Design review of a minibinder against a viral MazG protein

The target was a viral NTP pyrophosphohydrolase MazG putative catalytic core domain-containing protein.

Target sequence: MIDDVKIDMTSSFNASMAVPPRSMGFVMGKLMEEVGEFAKSLNQPERCDERPVGEAADIMNCVCDMLYLQYKEDYPKLSETQIVDLIKTELNFQLNLKAEKWMIKACTK

Starting binder sequence: MNAADLSDDELELLAAQLMREGVAAKGIIHSEASIREDARLIVEALPEVTERGHQLIIGALRKNFGFSEENLEIFRQRLAQNRAKREAAQ

All structures and binding changes described here were computed, and none was measured.

Step 1. The first mutation put asparagine in place of Thr50, a binder loop residue whose backbone and side chain hydrogen-bonded to the backbone of the target's Cys107. The variant was predicted to bind better and became the parent sequence. Asn50 only grazed Cys107 in this model, so the contacts did not explain the gain.

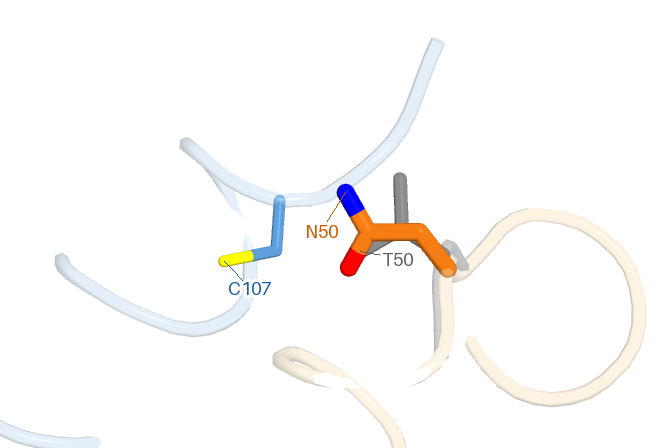
Asparagine (orange) in place of the binder's Thr50 (gray), with the target's Cys107 in blue. The close-ups each come from a single predicted structure, whose polar contacts are dashed; some don't hold up in repeat predictions, and the text doesn't count them.

Step 2. Phenylalanine went in place of Leu56, which lay in the binder's third helix against the target's Met103. Predicted binding was reduced, and the leucine stayed. The variant could not be placed reliably on the target, leaving no contacts to inspect. A rigid aromatic ring may have been too bulky for the space beside Met103.

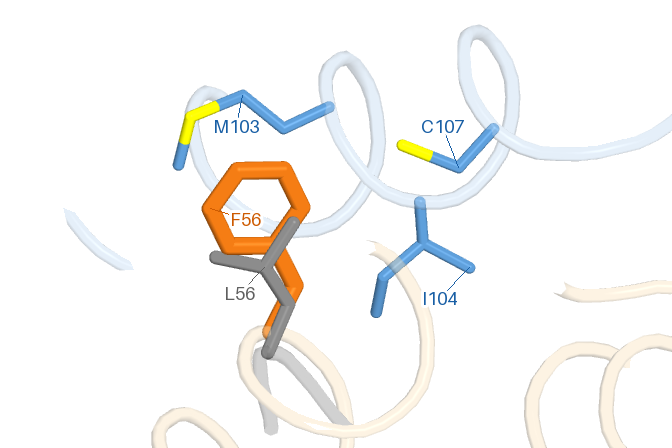
Phenylalanine in place of Leu56, with the target's Met103, Ile104 and Cys107.

Step 3. The third helix received methionine in place of Leu56 and aspartate in place of Lys63. The leucine had touched the target's Met103, while the lysine had rested on the target's Asn96 and formed a salt bridge with its Glu100. The pair underperformed in silico and was dropped. No dependable model of the complex emerged. Aspartate plausibly turned an attraction to Glu100 into a repulsion, but its effect could not be separated from that of the flexible methionine.

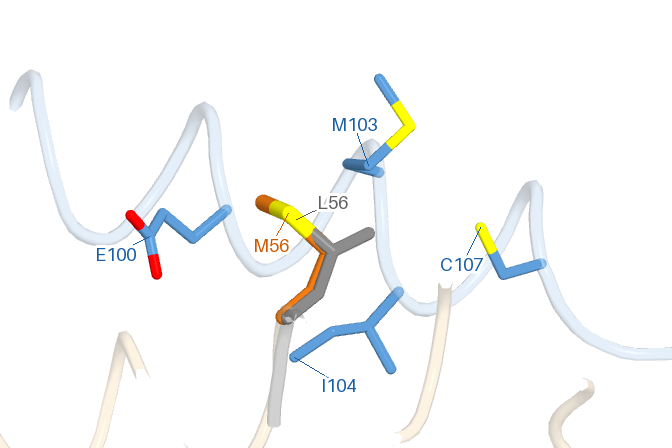
Methionine in place of Leu56, with the target's Glu100, Met103, Ile104 and Cys107.

Step 4. Valine was tried in place of Ile28, a binder loop residue that leaned on the target's Phe93. Predicted binding was essentially unchanged, and the parent sequence was retained. Valine reached the same ring, suggesting that isoleucine's extra carbon added little to this hydrophobic contact.

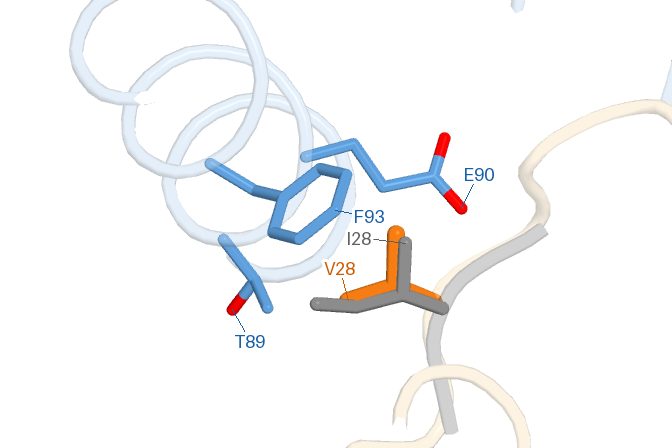
Valine in place of Ile28, with the target's Thr89, Glu90 and Phe93.

Step 5. This step put alanine in place of Gly53, which sat in the binder's third helix in marginal contact with the target's Cys107. The variant was predicted to bind far worse, so glycine was kept. Its position on the target was uncertain. The chains may have approached too closely here to admit even a methyl group.

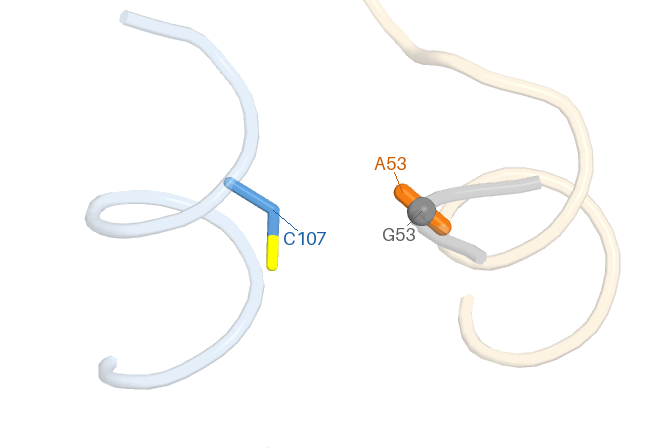
Alanine in place of Gly53, with the target's Cys107.

Step 6. Leucine went in place of His30, a binder loop residue that lay against the target's Phe93 and hydrogen-bonded to its Gln94. Predicted binding was sharply reduced, and the mutation was discarded. The modelling gave no trustworthy bound arrangement. Leucine can cover a hydrophobic surface, but its side chain cannot hydrogen-bond, so losing the link to Gln94 was a likely cost.

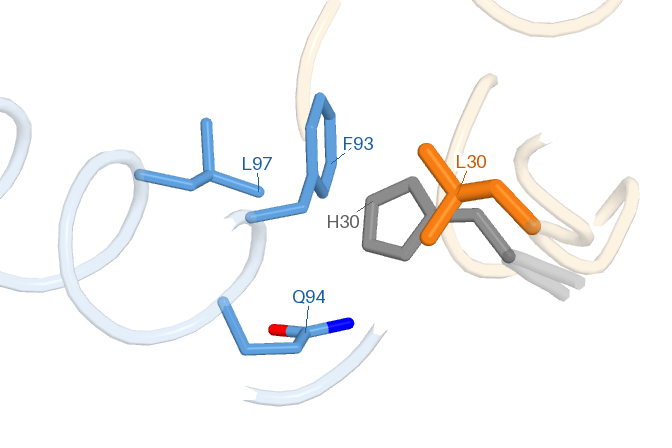
Leucine in place of His30, with the target's Phe93, Gln94 and Leu97.

Step 7. The binder took serine in place of Ala60 in its third helix and phenylalanine in place of Leu79 in its fourth. Ala60 had touched the target's Glu100, whereas Leu79 had no consistent contact with the target. The combination outperformed the parent sequence in silico, and both mutations were carried forward. Ser60 stayed against Glu100 and added a hydrogen bond to it, while the binder's Asn64 gained contact with the target's Phe93. Phe79 made no steady contact across the interface. A small hydroxyl donor beside a carboxylate offered the simplest explanation, although the phenylalanine could have helped through the binder's own fold.

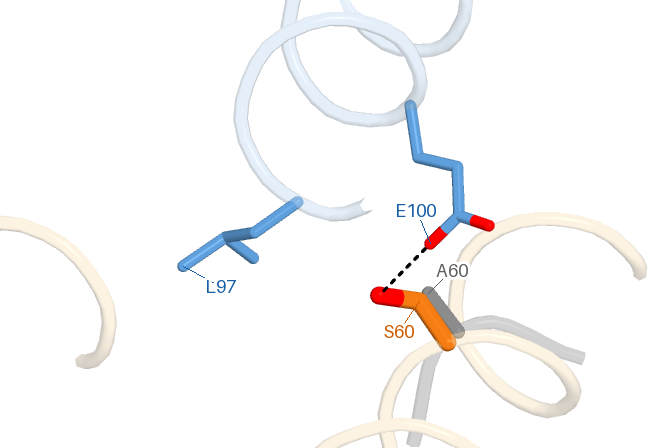
Serine in place of Ala60, with the target's Leu97 and Glu100.

Step 8. Aspartate was put in place of the binder's Asn50. In the model of the current parent sequence, this loop residue rested on the target's Cys107 and shared a backbone hydrogen bond with it. The variant performed about the same in silico, and asparagine stayed. Asp50 only brushed Cys107, while the binder's Val49 picked up contact with the target's Thr108. These shifts may have offset each other.

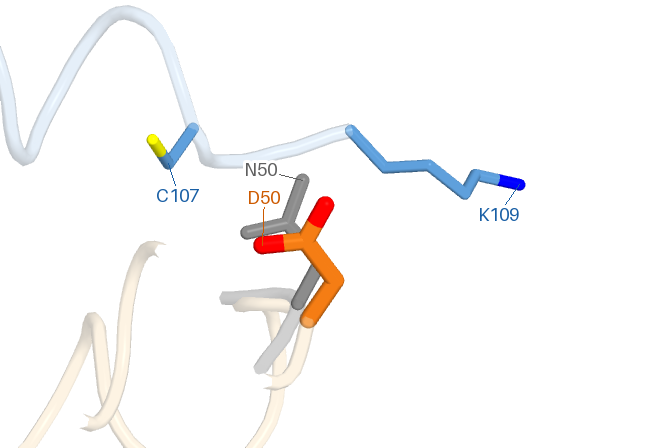
Aspartate in place of Asn50, with the target's Cys107 and Lys109.

Step 9. Isoleucine in place of Leu56 was combined with glutamate in place of Arg83. Leu56 had contacted the target's Met103, and Arg83, in the binder's fourth helix, had no stable partner on the target. Predicted binding was improved, and this became the parent sequence. Ile56 nestled against the target's Glu100, Met103 and Ile104, and Glu83 formed a salt bridge with the target's Lys109. The backbone of the binder's Val49 also gained a hydrogen bond to Lys109, though its Leu41 lost touch with the target's Lys105. Branching nearer the backbone may have suited position 56, and the charge reversal probably suited the nearby lysine, but neither mutation was tested alone.

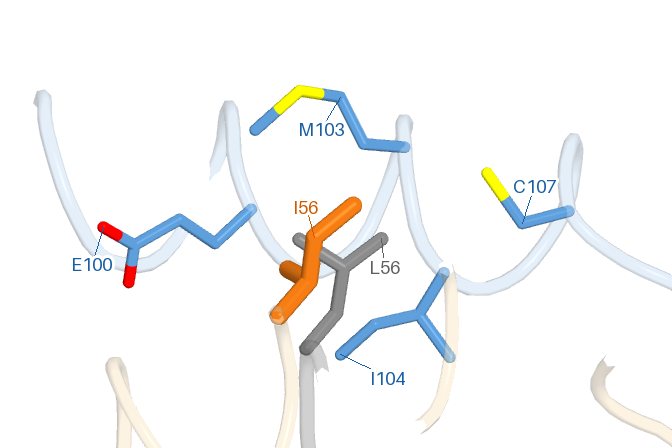
Isoleucine in place of Leu56, with the target's Glu100, Met103, Ile104 and Cys107.

Step 10. Isoleucine went in place of Gly27, a binder loop residue that scarcely reached the target's Glu90. The variant underperformed by a wide margin in silico and was set aside. There was no reliable complex to examine. Glycine can adopt backbone angles that are unfavorable for isoleucine, so the mutation may have distorted the loop carrying the binder's Ile28, Ile29 and His30.

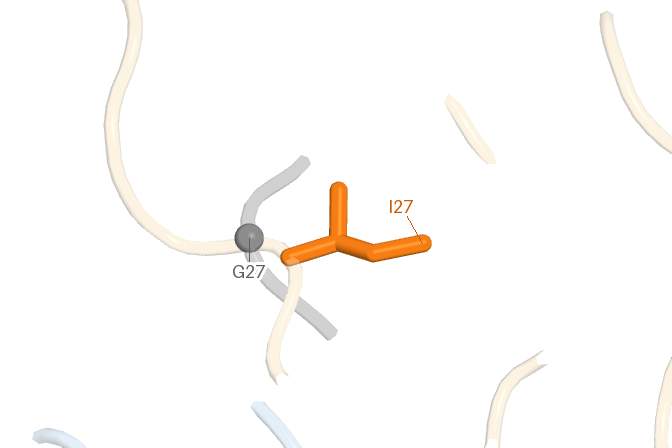
Isoleucine in place of Gly27, with no target residue near enough to be drawn.

Step 11. This step put lysine in place of Val23 in the binder's first helix and methionine in place of Glu48 in its second. Val23 had touched the target's Phe93, and Glu48 had shared a backbone hydrogen bond with the target's Lys109. Predicted binding was greatly reduced, and neither mutation was kept. Both contacts survived, and Met48 also reached the target's Thr108, but the binder's His30 lost its hold on the target's Phe93 and Gln94. A charge beside Phe93 may have displaced the histidine, and removing an acid near Lys109 may also have hurt.

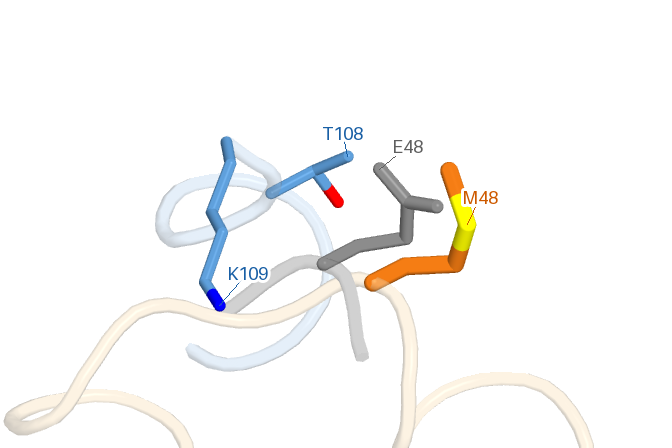
Methionine in place of Glu48, with the target's Thr108 and Lys109.

Step 12. Methionine in place of Ile28 came together with leucine in place of Ile42. The loop residue Ile28 had lain against the target's Thr89 and Phe93, while Ile42, in the second helix, had just skimmed the target's Ile104. The variant was predicted to bind worse, so the parent sequence stood. Met28 kept the same partners, but Leu42 had no persistent target contact. The binder's Val23 also parted from the target's Phe93, and its Leu41 from the target's Lys101. Either change of shape could have unsettled the neighboring packing.

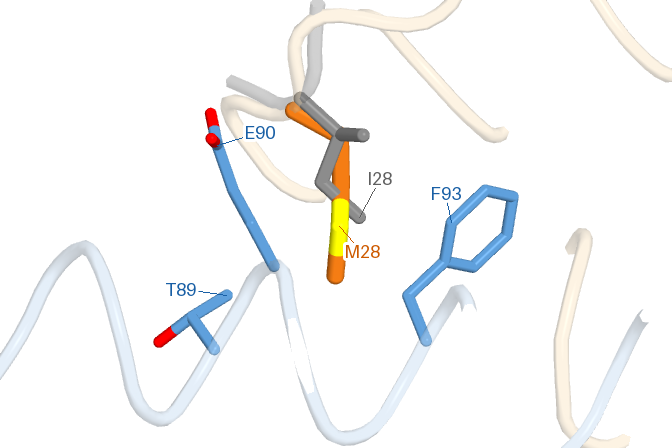
Methionine in place of Ile28, with the target's Thr89, Glu90 and Phe93.

Step 13. Tryptophan was tried in place of the binder's Glu48, whose backbone hydrogen-bonded to that of the target's Lys109. In silico it underperformed badly, and glutamate was retained. Trp48 preserved that bond and lay against the target's Thr108, and the binder's Leu41 regained the target's Lys105. In the adjoining binder loop, however, Val49 lost its hydrogen bond to Lys109 and Asn50 its packing against the target's Cys107. Taken with step 11, this suggested that hydrophobic contact with Thr108 was a poor substitute for an acid near the target's lysine.

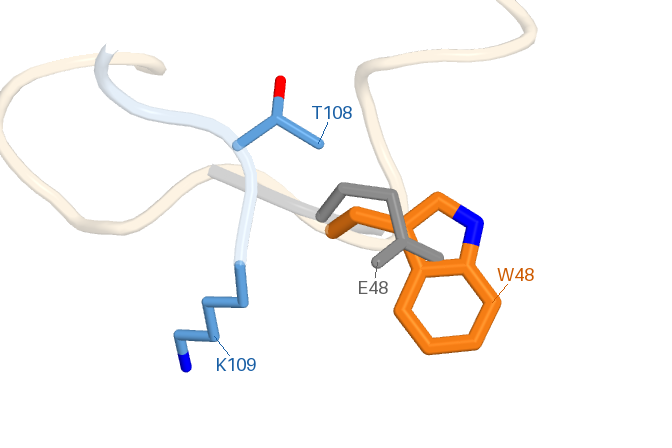
Tryptophan in place of Glu48, with the target's Thr108 and Lys109.

Step 14. Phenylalanine went in place of Leu41, which projected from the binder's second helix onto the target's Lys101. The variant was predicted to bind better and became the parent sequence. Phe41 spanned the target's Lys101, Ile104 and Lys105. Elsewhere, the binder's Ile29 gained packing with the target's Leu86 and Glu90, Asn50 gained a hydrogen bond to the backbone of the target's Cys107, and Ile28 lost the target's Thr89. The broad ring probably gave fuller cover to the patch formed by Ile104 and the hydrocarbon stems of the lysines.

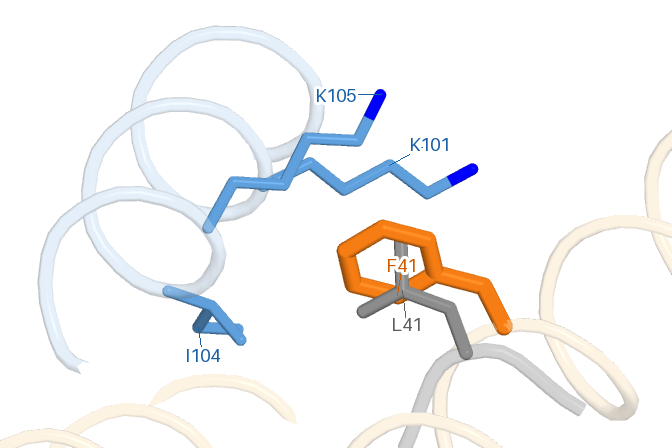
Phenylalanine in place of Leu41, with the target's Lys101, Ile104 and Lys105.

Step 15. Serine was put in place of Phe65, which sat in the binder's third helix against the target's Phe93 and Leu97. Predicted binding was much reduced, and phenylalanine stayed. Ser65 made no lasting target contact. The binder's Ile29 exchanged its packing against the target's Leu86 and Glu90 for a backbone hydrogen bond to Glu90, and Ile28 regained the target's Thr89. The small polar side chain most likely left a hydrophobic patch uncovered.

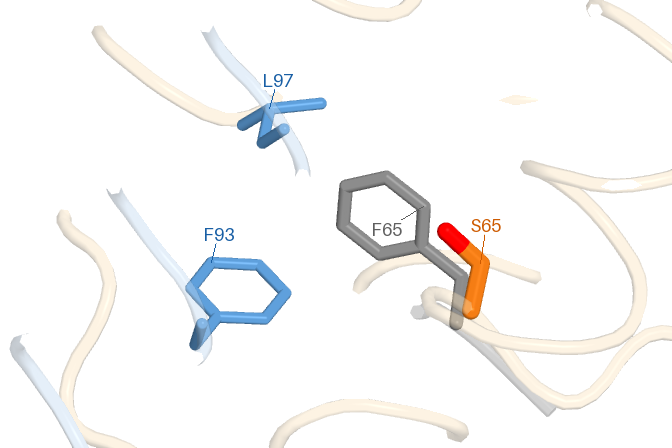
Serine in place of Phe65, with the target's Phe93 and Leu97.

Step 16. Glutamine went in place of Ile29, a binder loop residue that touched the target's Tyr75, Leu86 and Glu90. The variant was predicted to bind about as well as the parent sequence and was not adopted. Gln29 gave up that packing but hydrogen-bonded to Glu90 through its backbone. The binder's Ile28 gained contact with the target's Thr89 and Glu90, and its Ile56 with the target's Glu100, which may have compensated.

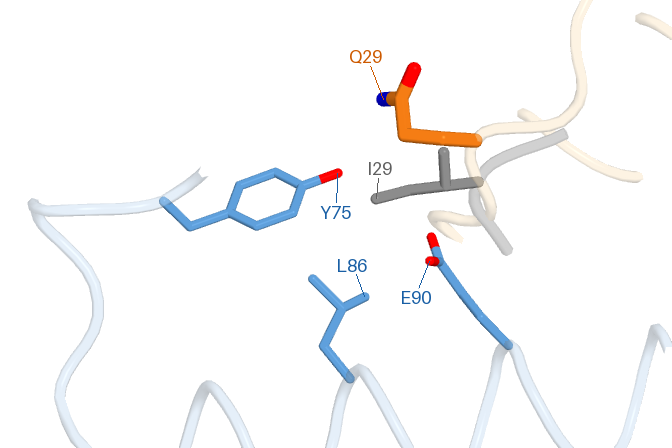
Glutamine in place of Ile29, with the target's Tyr75, Leu86 and Glu90.

Step 17. Histidine was tried in place of Asn64, a residue of the binder's third helix that touched the target's Phe93 and hydrogen-bonded to its Glu100. Predicted binding was effectively unchanged, and asparagine was kept. His64 preserved both interactions and reached the target's Asn96, but the binder's Lys63 lost its salt bridge to Glu100. The gain and the loss may have cancelled.

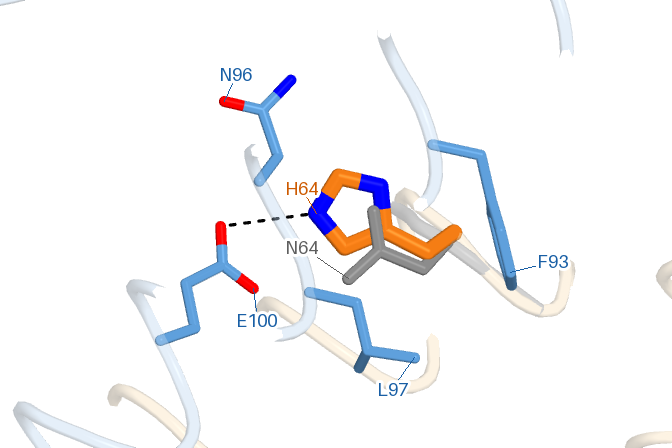
Histidine in place of Asn64, with the target's Phe93, Asn96, Leu97 and Glu100.

The best design overall was the parent sequence from step 14, which had a confidently modelled interface and was predicted to bind far better than the start. Its changed residues were Phe41, Asn50, Ile56, Ser60, Phe79 and Glu83.

Final binder sequence: MNAADLSDDELELLAAQLMREGVAAKGIIHSEASIREDARFIVEALPEVNERGHQIIIGSLRKNFGFSEENLEIFRQRFAQNEAKREAAQ

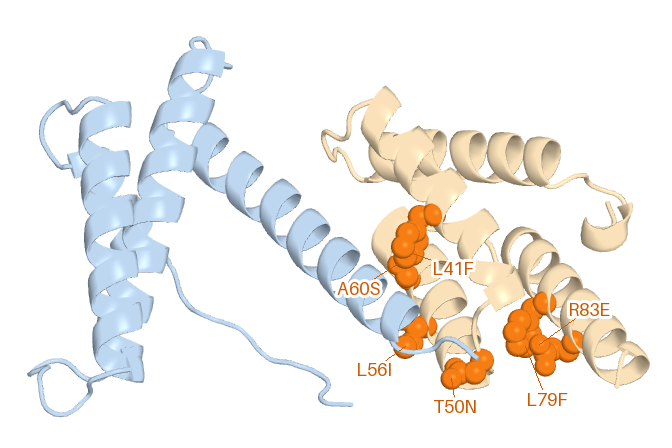
The whole final complex, with the target in pale blue, the binder in pale orange and the side chains that differ from the start as orange spheres.

The predictions favored a binder that covered the hydrophobic face of the target's helix. The target's Phe93 was surrounded by the binder's Val23, Ile28, His30, Asn64 and Phe65, with histidine also supplying a hydrogen bond to the target's Gln94 and phenylalanine extending to its Leu97. Farther along, an aromatic ring at binder position 41 suited the target's Lys101, Ile104 and Lys105, while branched aliphatic residues at 56 and 57 covered its Met103 and Ile104.

Around this core, the favored designs offered complementary polar groups. The target's Glu100 was met by hydrogen-bond donors at binder positions 60 and 64 and a lysine at 63. Acids at binder positions 38 and 83 paired with the target's Lys101 and Lys109, and the backbone of binder residues 48 to 50 held the target's Cys107 and Lys109. Support for the binder's Ile56, Ser60, Phe79 and Glu83 came only from paired mutations.

The predictions tolerated valine at binder position 28, glutamine at 29, aspartate at 50 and histidine at 64. They argued against enlarging Gly27 or Gly53, and against leucine at 30, a large hydrophobic residue at 48, phenylalanine at 56 or a small polar residue at 65. A positive charge at 23 and a negative one at 63 were also suspect, though neither was tested alone.